# Mutations at the interface of a nanobody and L-dopachrome isomerase

A phenylalanine one residue from the C-terminus marked the site examined on L-dopachrome isomerase from Hexapoda. Its ring lay in a hydrophobic helical patch, near a glycine-lysine-proline loop that offered backbone groups for hydrogen bonding. The binder was a 124-residue nanobody. All structures and outcomes described here were computed, and none came from a binding experiment.

Target sequence: MPHFRIETNLPRTKVPQDFVSKAIPVLAKALGKPEQYCVVSVVPDLLMSFGGSTEPCAIANLMSIGSLGVEQNKKHAKVLFELVEKELGVPSDRMYITFQDEPTGNVGFKGTTFHAIFG

Starting nanobody: QVQLQESGGGLVQPGGSLRLSCAASGRTSLGDGMGWFRQAPGKGREFVASIFLFDDITDYTDSVKGRFTISRDNAKNTMYLQMNNLKPEDTATYYCARAGLFSWNDDEEFYQHWGQGTQVTVSS

Predicted starting complex, target first:
């Protein structure tokens, strides 16, 4: 159910082809979710400025059904900012991550919602 | 409220087998994860095995792979741990635990509901 989406001004050629597969186990461990239900995506080549500079920067969103909250998000931020800086080279002060907690009724899967699947 | 009750522990010789059961009562969901943890005297609690109830996704700590099998019977709200080829190092109190809302992990912090524990002793 988690989706970590990164939008960045990095060119496609600077995004390692294995980034999305490397990020899956990190995301799954951080949120306590099965890897099979995790999605990571990167949208590169964007026109983007952070604070008036076009140096490498990003905006990201972490959507999840649960496992989000004020204290939990501090832990997630530490892990995800470190992952992005290590693997993509975007500094932690040139990126925002938004956290989006969704109820089971707001996430579709297999032609229905997780509310219908799990109750 | 979810309540968990372990059973099936006991004394067994090395190489023997035991099957632990964890019966759940109260409000539960197929979106839950369940797990087994164990604690030997003087040690911290450690992960043994976990299962995602909806589609049977499992994980095991390395020292039990190939010897232990986690399973569930969702109609009975019961999780099991089949323990084969038991070793003295497997001696511990075994706890079942349940994590709601799609939580499934080897980290005990994701589990909100815990049983009382059942003793497993492997001794000649």
């Amino acid at each position: 159910m988690p989706h970590f989406r990164i939008e960045t001004n990095l060119p496609r050629t600077k995004v390692p082809q294995d980034f999305v597969s490397k990020a899956i186990p990190v995301l799954a461990k951080a949120l306590g979710k099965p890897e099979q239900y995790c999605v990571v995506s990167v949208v590169p080549d964007l026109l983007m400025s952070f604070g008036g500079s076009t140096e490498p920067c990003a905006i990201a969103n972490l959507m999840s059904i649960g496992s989000l909250g004020v204290e939990q998000n501090k832990k997630h931020a530490k892990v995800l900012f470190e992952l992005v800086e290590k693997e993509l080279g975007v500094p932690s002060d040139r990126m925002y991550i938004t956290f989006q907690d969704e109820p089971t009724g707001n996430v579709g899967f297999k032609g229905t919602t997780f509310h219908a699947i799990f109750g | 409220q979810v309540q968990l009750q372990e059973s099936g522990g006991g004394l067994v010789q090395p190489g023997g087998s035991l099957r632990l059961s964890c019966a759940a009562s109260g409000r539960t969901s197929l979106g839950d994860g369940m797990g087994w943890f164990r604690q030997a005297p003087g040690k911290g609690r450690e992960f043994v095995a976990s299962i995602f109830l909806f589609d049977d996704i499992t994980d095991y700590t390395d020292s039990v792979k190939g010897r232990f099998t986690i399973s569930r019977d969702n109609a009975k709200n019961t999780m099991y741990l089949q323990m084969n080829n038991l070793k003295p190092e497997d001696t511990a109190t075994y706890y079942c635990a349940r994590a709601g809302l799609f939580s499934w992990n080897d980290d005990e912090e994701f589990y909100q509901h815990w049983g009382q524990g059942t003793q497993v002793t492997v001794s000649s």

Residues were numbered sequentially along each chain, without an antibody numbering scheme. In the starting model, Ser29 of the binder's first complementarity-determining region (CDR1) hydrogen-bonded to the backbone of target Phe118. CDR2 covered target Pro34, Gln36, Tyr37, Ile117 and Phe118, while CDR3 followed the target loop from Gly32 to Pro34 and set its own Phe102 among largely hydrophobic residues. Each variant was made from and compared with the reference, the best design at that point, which was initially the starting nanobody.

## Leu30Asn + Ser103Thr

Predicted binding was essentially unchanged by Leu30Asn + Ser103Thr. Before and after, CDR1 residue 30 only grazed target Phe118, and CDR3 residue 103 skirted target Gly32, Lys33 and Ser67. Such marginal contacts probably left little to gain or lose, and the reference was kept.

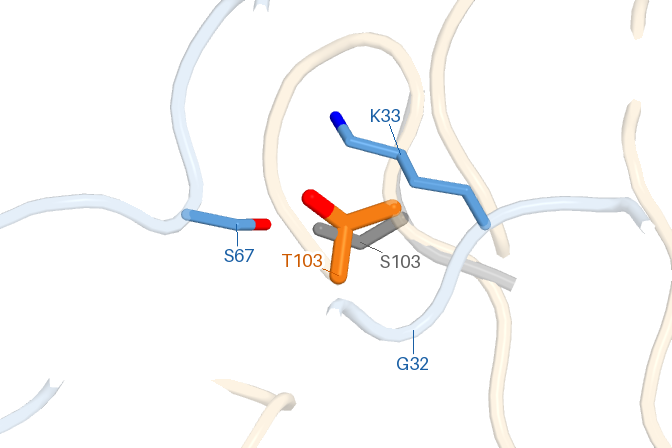
Ser103Thr near target Gly32, Lys33 and Ser67, with the old side chain gray, the new one orange and target residues blue. Here and below, any dashes link polar atoms that lie close in one sampled model; the discussion ignores those that don't recur across predictions.

## Phe52Met + Asn105Asp

With Phe52Met + Asn105Asp, computed binding went down. In CDR2, methionine retained the ring's contact with target Pro34 but not with Tyr37. In CDR3, Asp105 exchanged a hydrogen bond to the backbone of target Lys29 for a salt bridge to that lysine, which binder Asp106 also engaged. The charge pairing may not have repaid the lost aromatic packing.

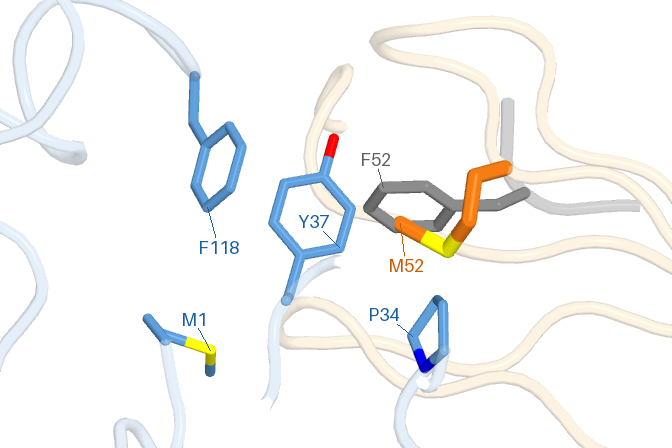
Phe52Met beside target Pro34, Tyr37 and Phe118.

## Leu101Pro + Phe102Leu

The Leu101Pro + Phe102Leu variant ranked about level with the reference and was not adopted. Binder residue 101 lost its backbone hydrogen bond to target Lys33. Leu102 still lay against target Ile65, Thr104 and Phe118 but gave up packing with Met1, Lys33 and Phe114. The contacts did not explain why these losses were tolerated.

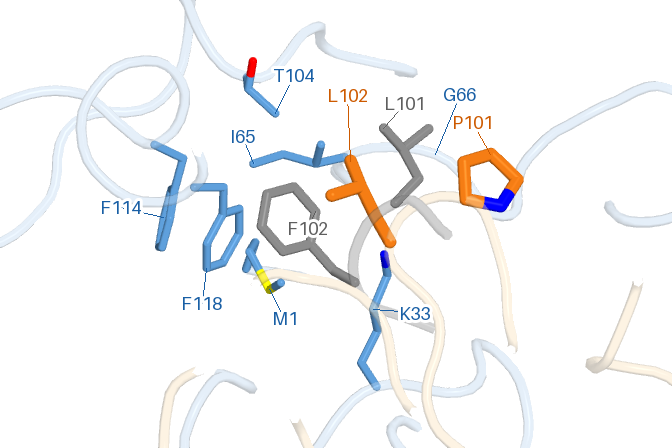
Leu101Pro and Phe102Leu among target Met1, Lys33, Ile65, Phe114 and Phe118.

## Asp55Glu + Phe110Leu

Asp55Glu + Phe110Leu reduced predicted binding. The longer CDR2 acid preserved the hydrogen bond to target Tyr37, whereas Leu110 in CDR3 reached target Gly32 but no longer Leu31. Binder Phe102 also lost its backbone hydrogen bond to target Lys33. The smaller residue at 110 seemed the likelier cause, although it was not tested alone.

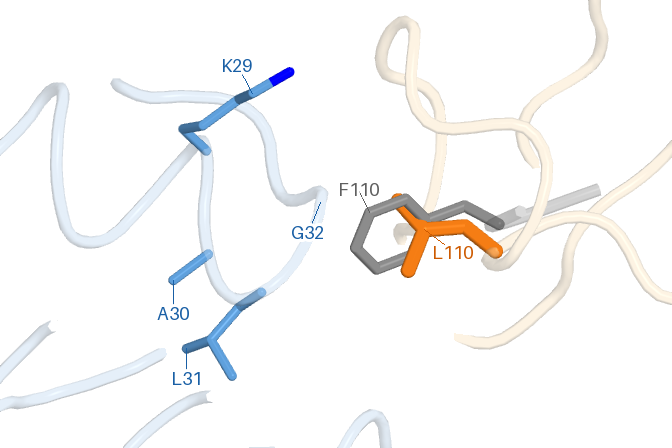
Phe110Leu beside target Lys29, Ala30, Leu31 and Gly32.

## Leu30Asn + Gly31Ser + Asp55Ser

The predicted effect of Leu30Asn + Gly31Ser + Asp55Ser was negative. Both new CDR1 residues settled against target Phe118, but binder Ser29 lost its hydrogen bond there. Ser55 kept neither the aspartate's hydrogen bond to target Tyr37 nor its packing, suggesting that the lost interactions outweighed the new ones.

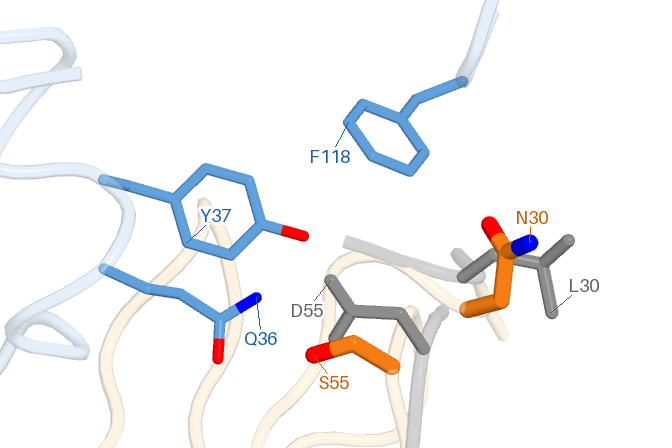
Asp55Ser and Leu30Asn with target Gln36, Tyr37 and Phe118.

## Ile57Leu + Trp104Phe

Ile57Leu + Trp104Phe improved predicted binding and became the reference. Leu57 in CDR2 stayed against target Pro34 and Gln36 but left Tyr37. Phe104 in CDR3, like the tryptophan, covered target Pro34 and formed a main-chain hydrogen bond with Gly32. Binder Asn105 gained a hydrogen bond to that glycine, while binder Phe102 lost its bond to target Lys33. The smaller ring may have fitted the loop more easily, but the contacts gave no clear explanation.

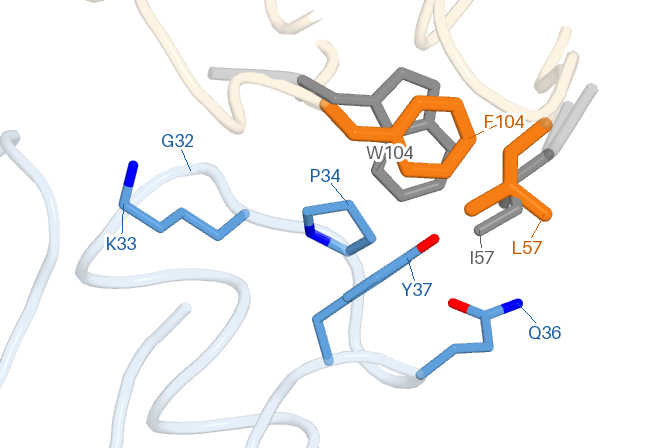
Ile57Leu and Trp104Phe around target Gly32, Pro34, Gln36 and Tyr37.

## Phe54Ile + Leu101Arg + Phe110Asn

A large predicted loss followed Phe54Ile + Leu101Arg + Phe110Asn, and the nanobody could not be placed reliably. In the reference, binder Phe54 had covered target Ile117 and Phe118, Leu101 had met target Ile65, and Phe110 had rested on target Leu31 and Gly32. Disturbing these hydrophobic contacts together probably removed too much support.

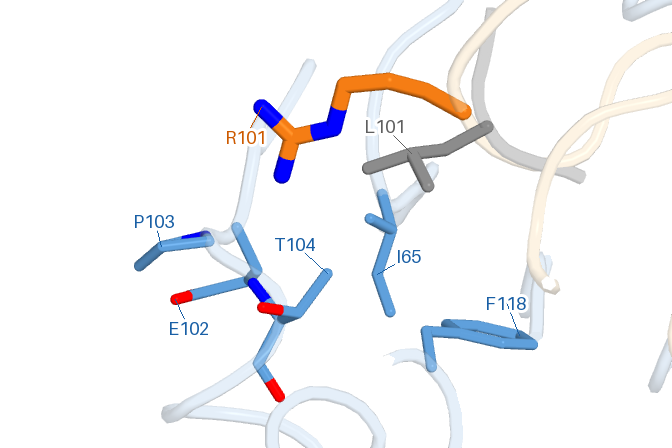
Leu101Arg with target Ile65, Thr104 and Phe118.

## Phe54Tyr + Leu101Asp + Ser103Thr

Computed binding went up with Phe54Tyr + Leu101Asp + Ser103Thr, and all three mutations entered the reference. Tyr54 preserved the aromatic contact with target Ile117 and Phe118. Asp101 kept the backbone hydrogen bond to target Lys33 and extended its packing from Ile65 to Gly66, while Thr103 remained peripheral. Binder Leu30 now met target Phe118 through both packing and a main-chain hydrogen bond, so the benefit may have come partly from a shift in seating.

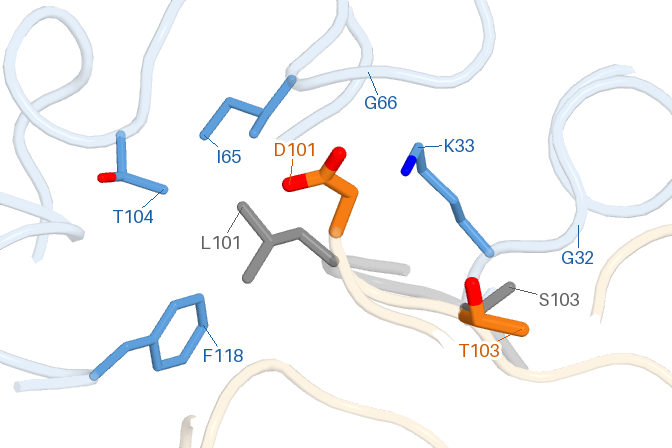
Leu101Asp and Ser103Thr near target Gly32, Lys33, Ile65 and Gly66.

## Leu30Phe + Thr103Tyr + Phe104Gln

The Leu30Phe + Thr103Tyr + Phe104Gln variant ranked far lower. Phe30 lost the leucine's hydrogen bond and close packing with target Phe118. Gln104 kept the main-chain bond to target Gly32 but left Pro34, plausibly because a polar amide matches a proline ring poorly. New packing between Tyr103 and target Gly32 did not compensate.

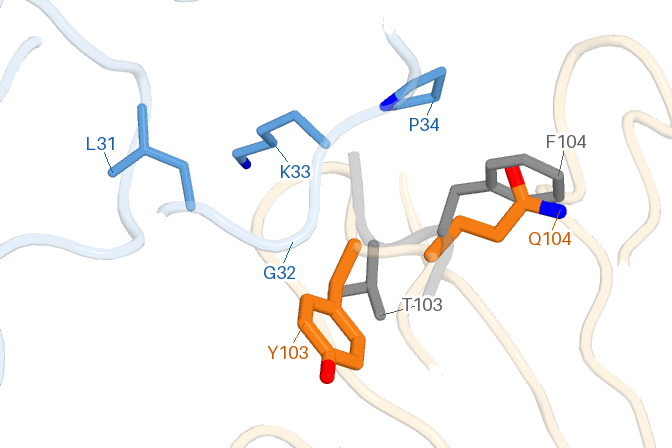
Phe104Gln and Thr103Tyr along target Leu31 to Pro34.

## Tyr54Arg + Phe102Gly + Asn105Leu

Predicted binding was sharply reduced by Tyr54Arg + Phe102Gly + Asn105Leu, with no dependable model of the complex. Glycine removed a ring that had contacted target Met1, Lys33, Pro34, Tyr37, Phe114 and Phe118, and arginine put a charge where tyrosine had met a hydrophobic patch. Either could have been costly, as could the change at binder position 105, previously against target Gly32.

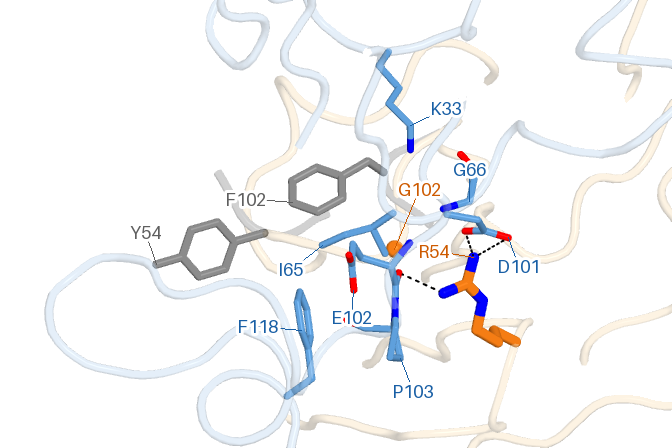
Phe102Gly and Tyr54Arg with target Lys33, Ile65, Gly66 and Phe118.

## Leu57Ile + Phe110Asn

Leu57Ile + Phe110Asn had a strongly negative predicted effect. Restoring isoleucine recovered contact with target Tyr37, but Asn110 left target Leu31 and scarcely reached Gly32, and the contacts of binder Phe102 shifted. Because Ile57 had been accommodated in the starting design, the small polar residue at 110 was the stronger suspect.

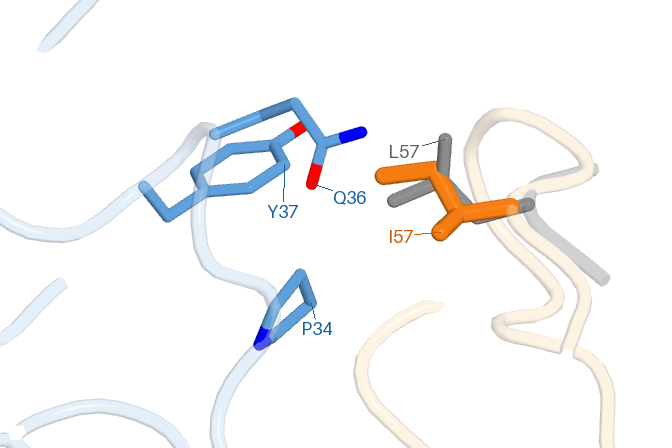
Leu57Ile beside target Pro34, Gln36 and Tyr37.

## Tyr54Asp + Phe102Met + Phe110Leu

Computed binding went down steeply with Tyr54Asp + Phe102Met + Phe110Leu. Asp54 made no lasting contact, consistent with a carboxylate being unsuited to target Ile117 and Phe118, and neighbouring Asp55 released target Tyr37. Met102 retained hydrophobic contacts but lost those with target Lys33, Pro34 and Tyr37, while Leu110 only brushed target Gly32.

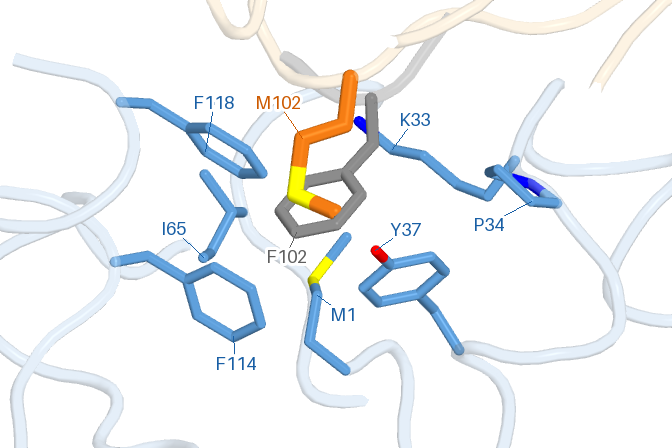
Phe102Met among target Met1, Tyr37, Ile65, Phe114 and Phe118.

## Thr103Ala + Asn105Arg

Thr103Ala + Asn105Arg produced a large predicted loss. Residue 103 stayed marginal, and Arg105 added packing against target Lys29, possibly at the price of bringing like charges together. Binder Phe102 also lost contact with target Tyr37 and Phe114, suggesting that the disturbance spread along CDR3.

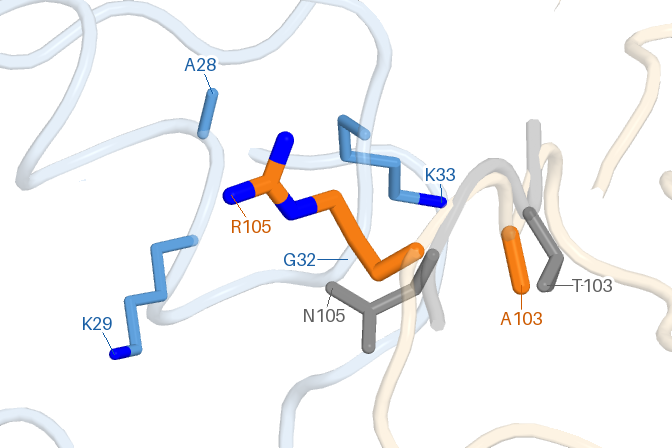
Asn105Arg and Thr103Ala near target Ala28, Lys29, Gly32 and Lys33.

## Ala99Gly + Gly100Val

Ala99Gly + Gly100Val produced a predicted gain and was carried forward as the reference. Neither CDR3 position contacted the target consistently before or after, so direct contacts did not explain the result. Moving the flexible glycine and adding a branched valine may have changed how the loop presented the following residues.

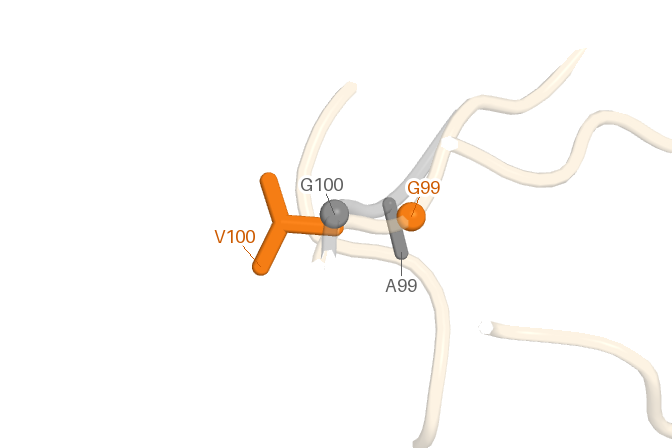
Ala99Gly and Gly100Val, with no target residue near enough to be drawn.

## Leu30Ser + Asp101Gly + Phe104Met

Predicted binding was greatly reduced by Leu30Ser + Asp101Gly + Phe104Met. Ser30 lost the hydrogen bond and packing with target Phe118. Gly101 kept its backbone bond to target Lys33 but no longer lay against Ile65 and Gly66. Since Met104 reproduced the ring's contacts with target Gly32 and Pro34, the shortened side chains offered the more visible explanation.

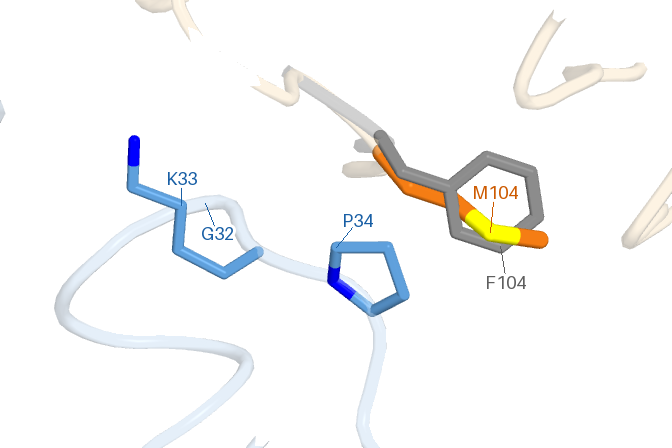
Phe104Met beside target Gly32, Lys33 and Pro34.

## Tyr54Arg + Phe110Leu

Tyr54Arg + Phe110Leu ranked far below the reference. Tyr54 had by then acquired a hydrogen bond to target Lys110; arginine lost both this bond and the contact with Ile117, and may have been repelled by the lysine. Leu110 made only glancing contacts where phenylalanine had covered target Ala30, Leu31 and Gly32. New polar contacts elsewhere did not offset these changes.

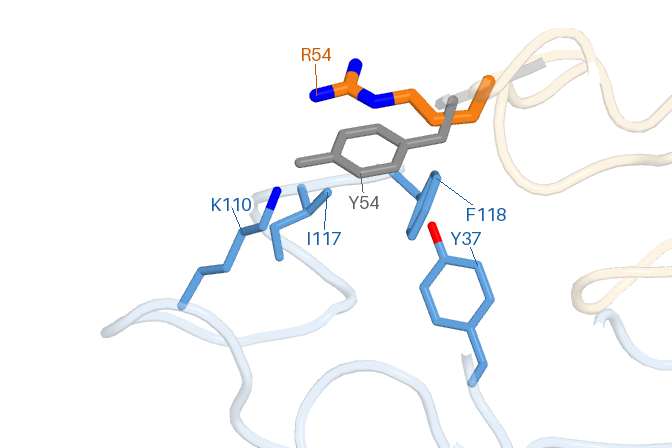
Tyr54Arg with target Tyr37, Lys110, Ile117 and Phe118.

## Leu57Pro + Phe104Leu

With Leu57Pro + Phe104Leu, computed binding went down. Pro57 still met target Pro34 and Gln36, and Leu104 kept the interactions with target Gly32 and Pro34, so the contacts left the loss unexplained. Proline may have strained CDR2, or leucine may have covered the target proline less well than a flat ring.

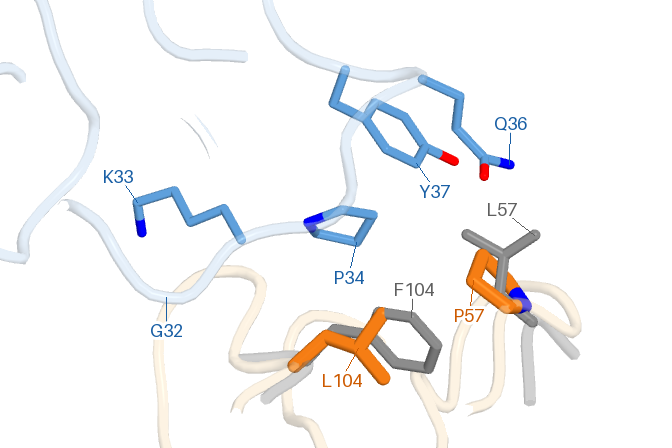
Phe104Leu and Leu57Pro around target Gly32, Pro34, Gln36 and Tyr37.

## The final design and the preferences of the site

The best design carried Phe54Tyr + Ile57Leu + Ala99Gly + Gly100Val + Leu101Asp + Ser103Thr + Trp104Phe. It ranked far higher than the starting nanobody, and its interface was predicted with confidence.

Final nanobody: QVQLQESGGGLVQPGGSLRLSCAASGRTSLGDGMGWFRQAPGKGREFVASIFLYDDLTDYTDSVKGRFTISRDNAKNTMYLQMNNLKPEDTATYYCARGVDFTFNDDEEFYQHWGQGTQVTVSS

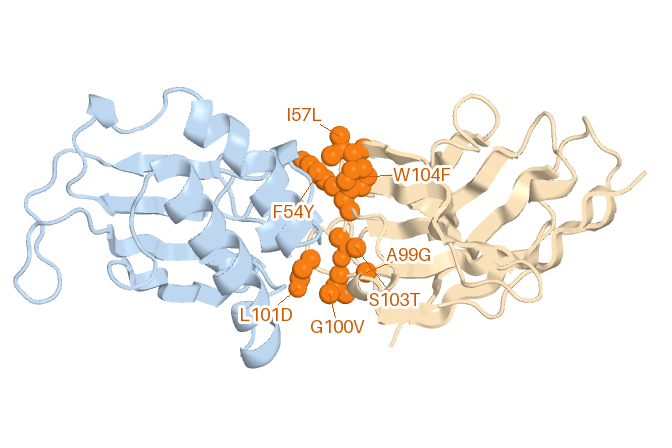
The final complex, with the target pale blue, the binder pale orange and side chains that differ from the start as orange spheres.

The predictions favored an interface carried by aromatic binder residues: Tyr54 on target Ile117 and Phe118, with a hydrogen bond to Lys110; Phe102 among target Met1, Ile65, Phe114 and Phe118; Phe104 on target Pro34; and Phe110 across target Ala30 to Gly32. Binder Phe52 and Asp55 held target Tyr37, and Leu57 covered target Pro34 and Gln36. The backbones of binder residues 30, 101 and 104 supplied further hydrogen bonds, with leucine at 30 and aspartate at 101 also packing against the target. The binder's Gly99-Val100 pair was favored despite making no steady contact.

The predictions disfavored every variant that removed the ring at binder position 52, 54, 104 or 110, or replaced Asp55 or Asn105, and added salt bridges to target Lys29 never rescued a variant. Position 102 tolerated leucine in one background. Because mutations always came in combination, these preferences remained inferences, but together they favored keeping rings on the target's helical patch and loop, and avoiding charged or smaller replacements for them, above all at binder positions 54 and 110.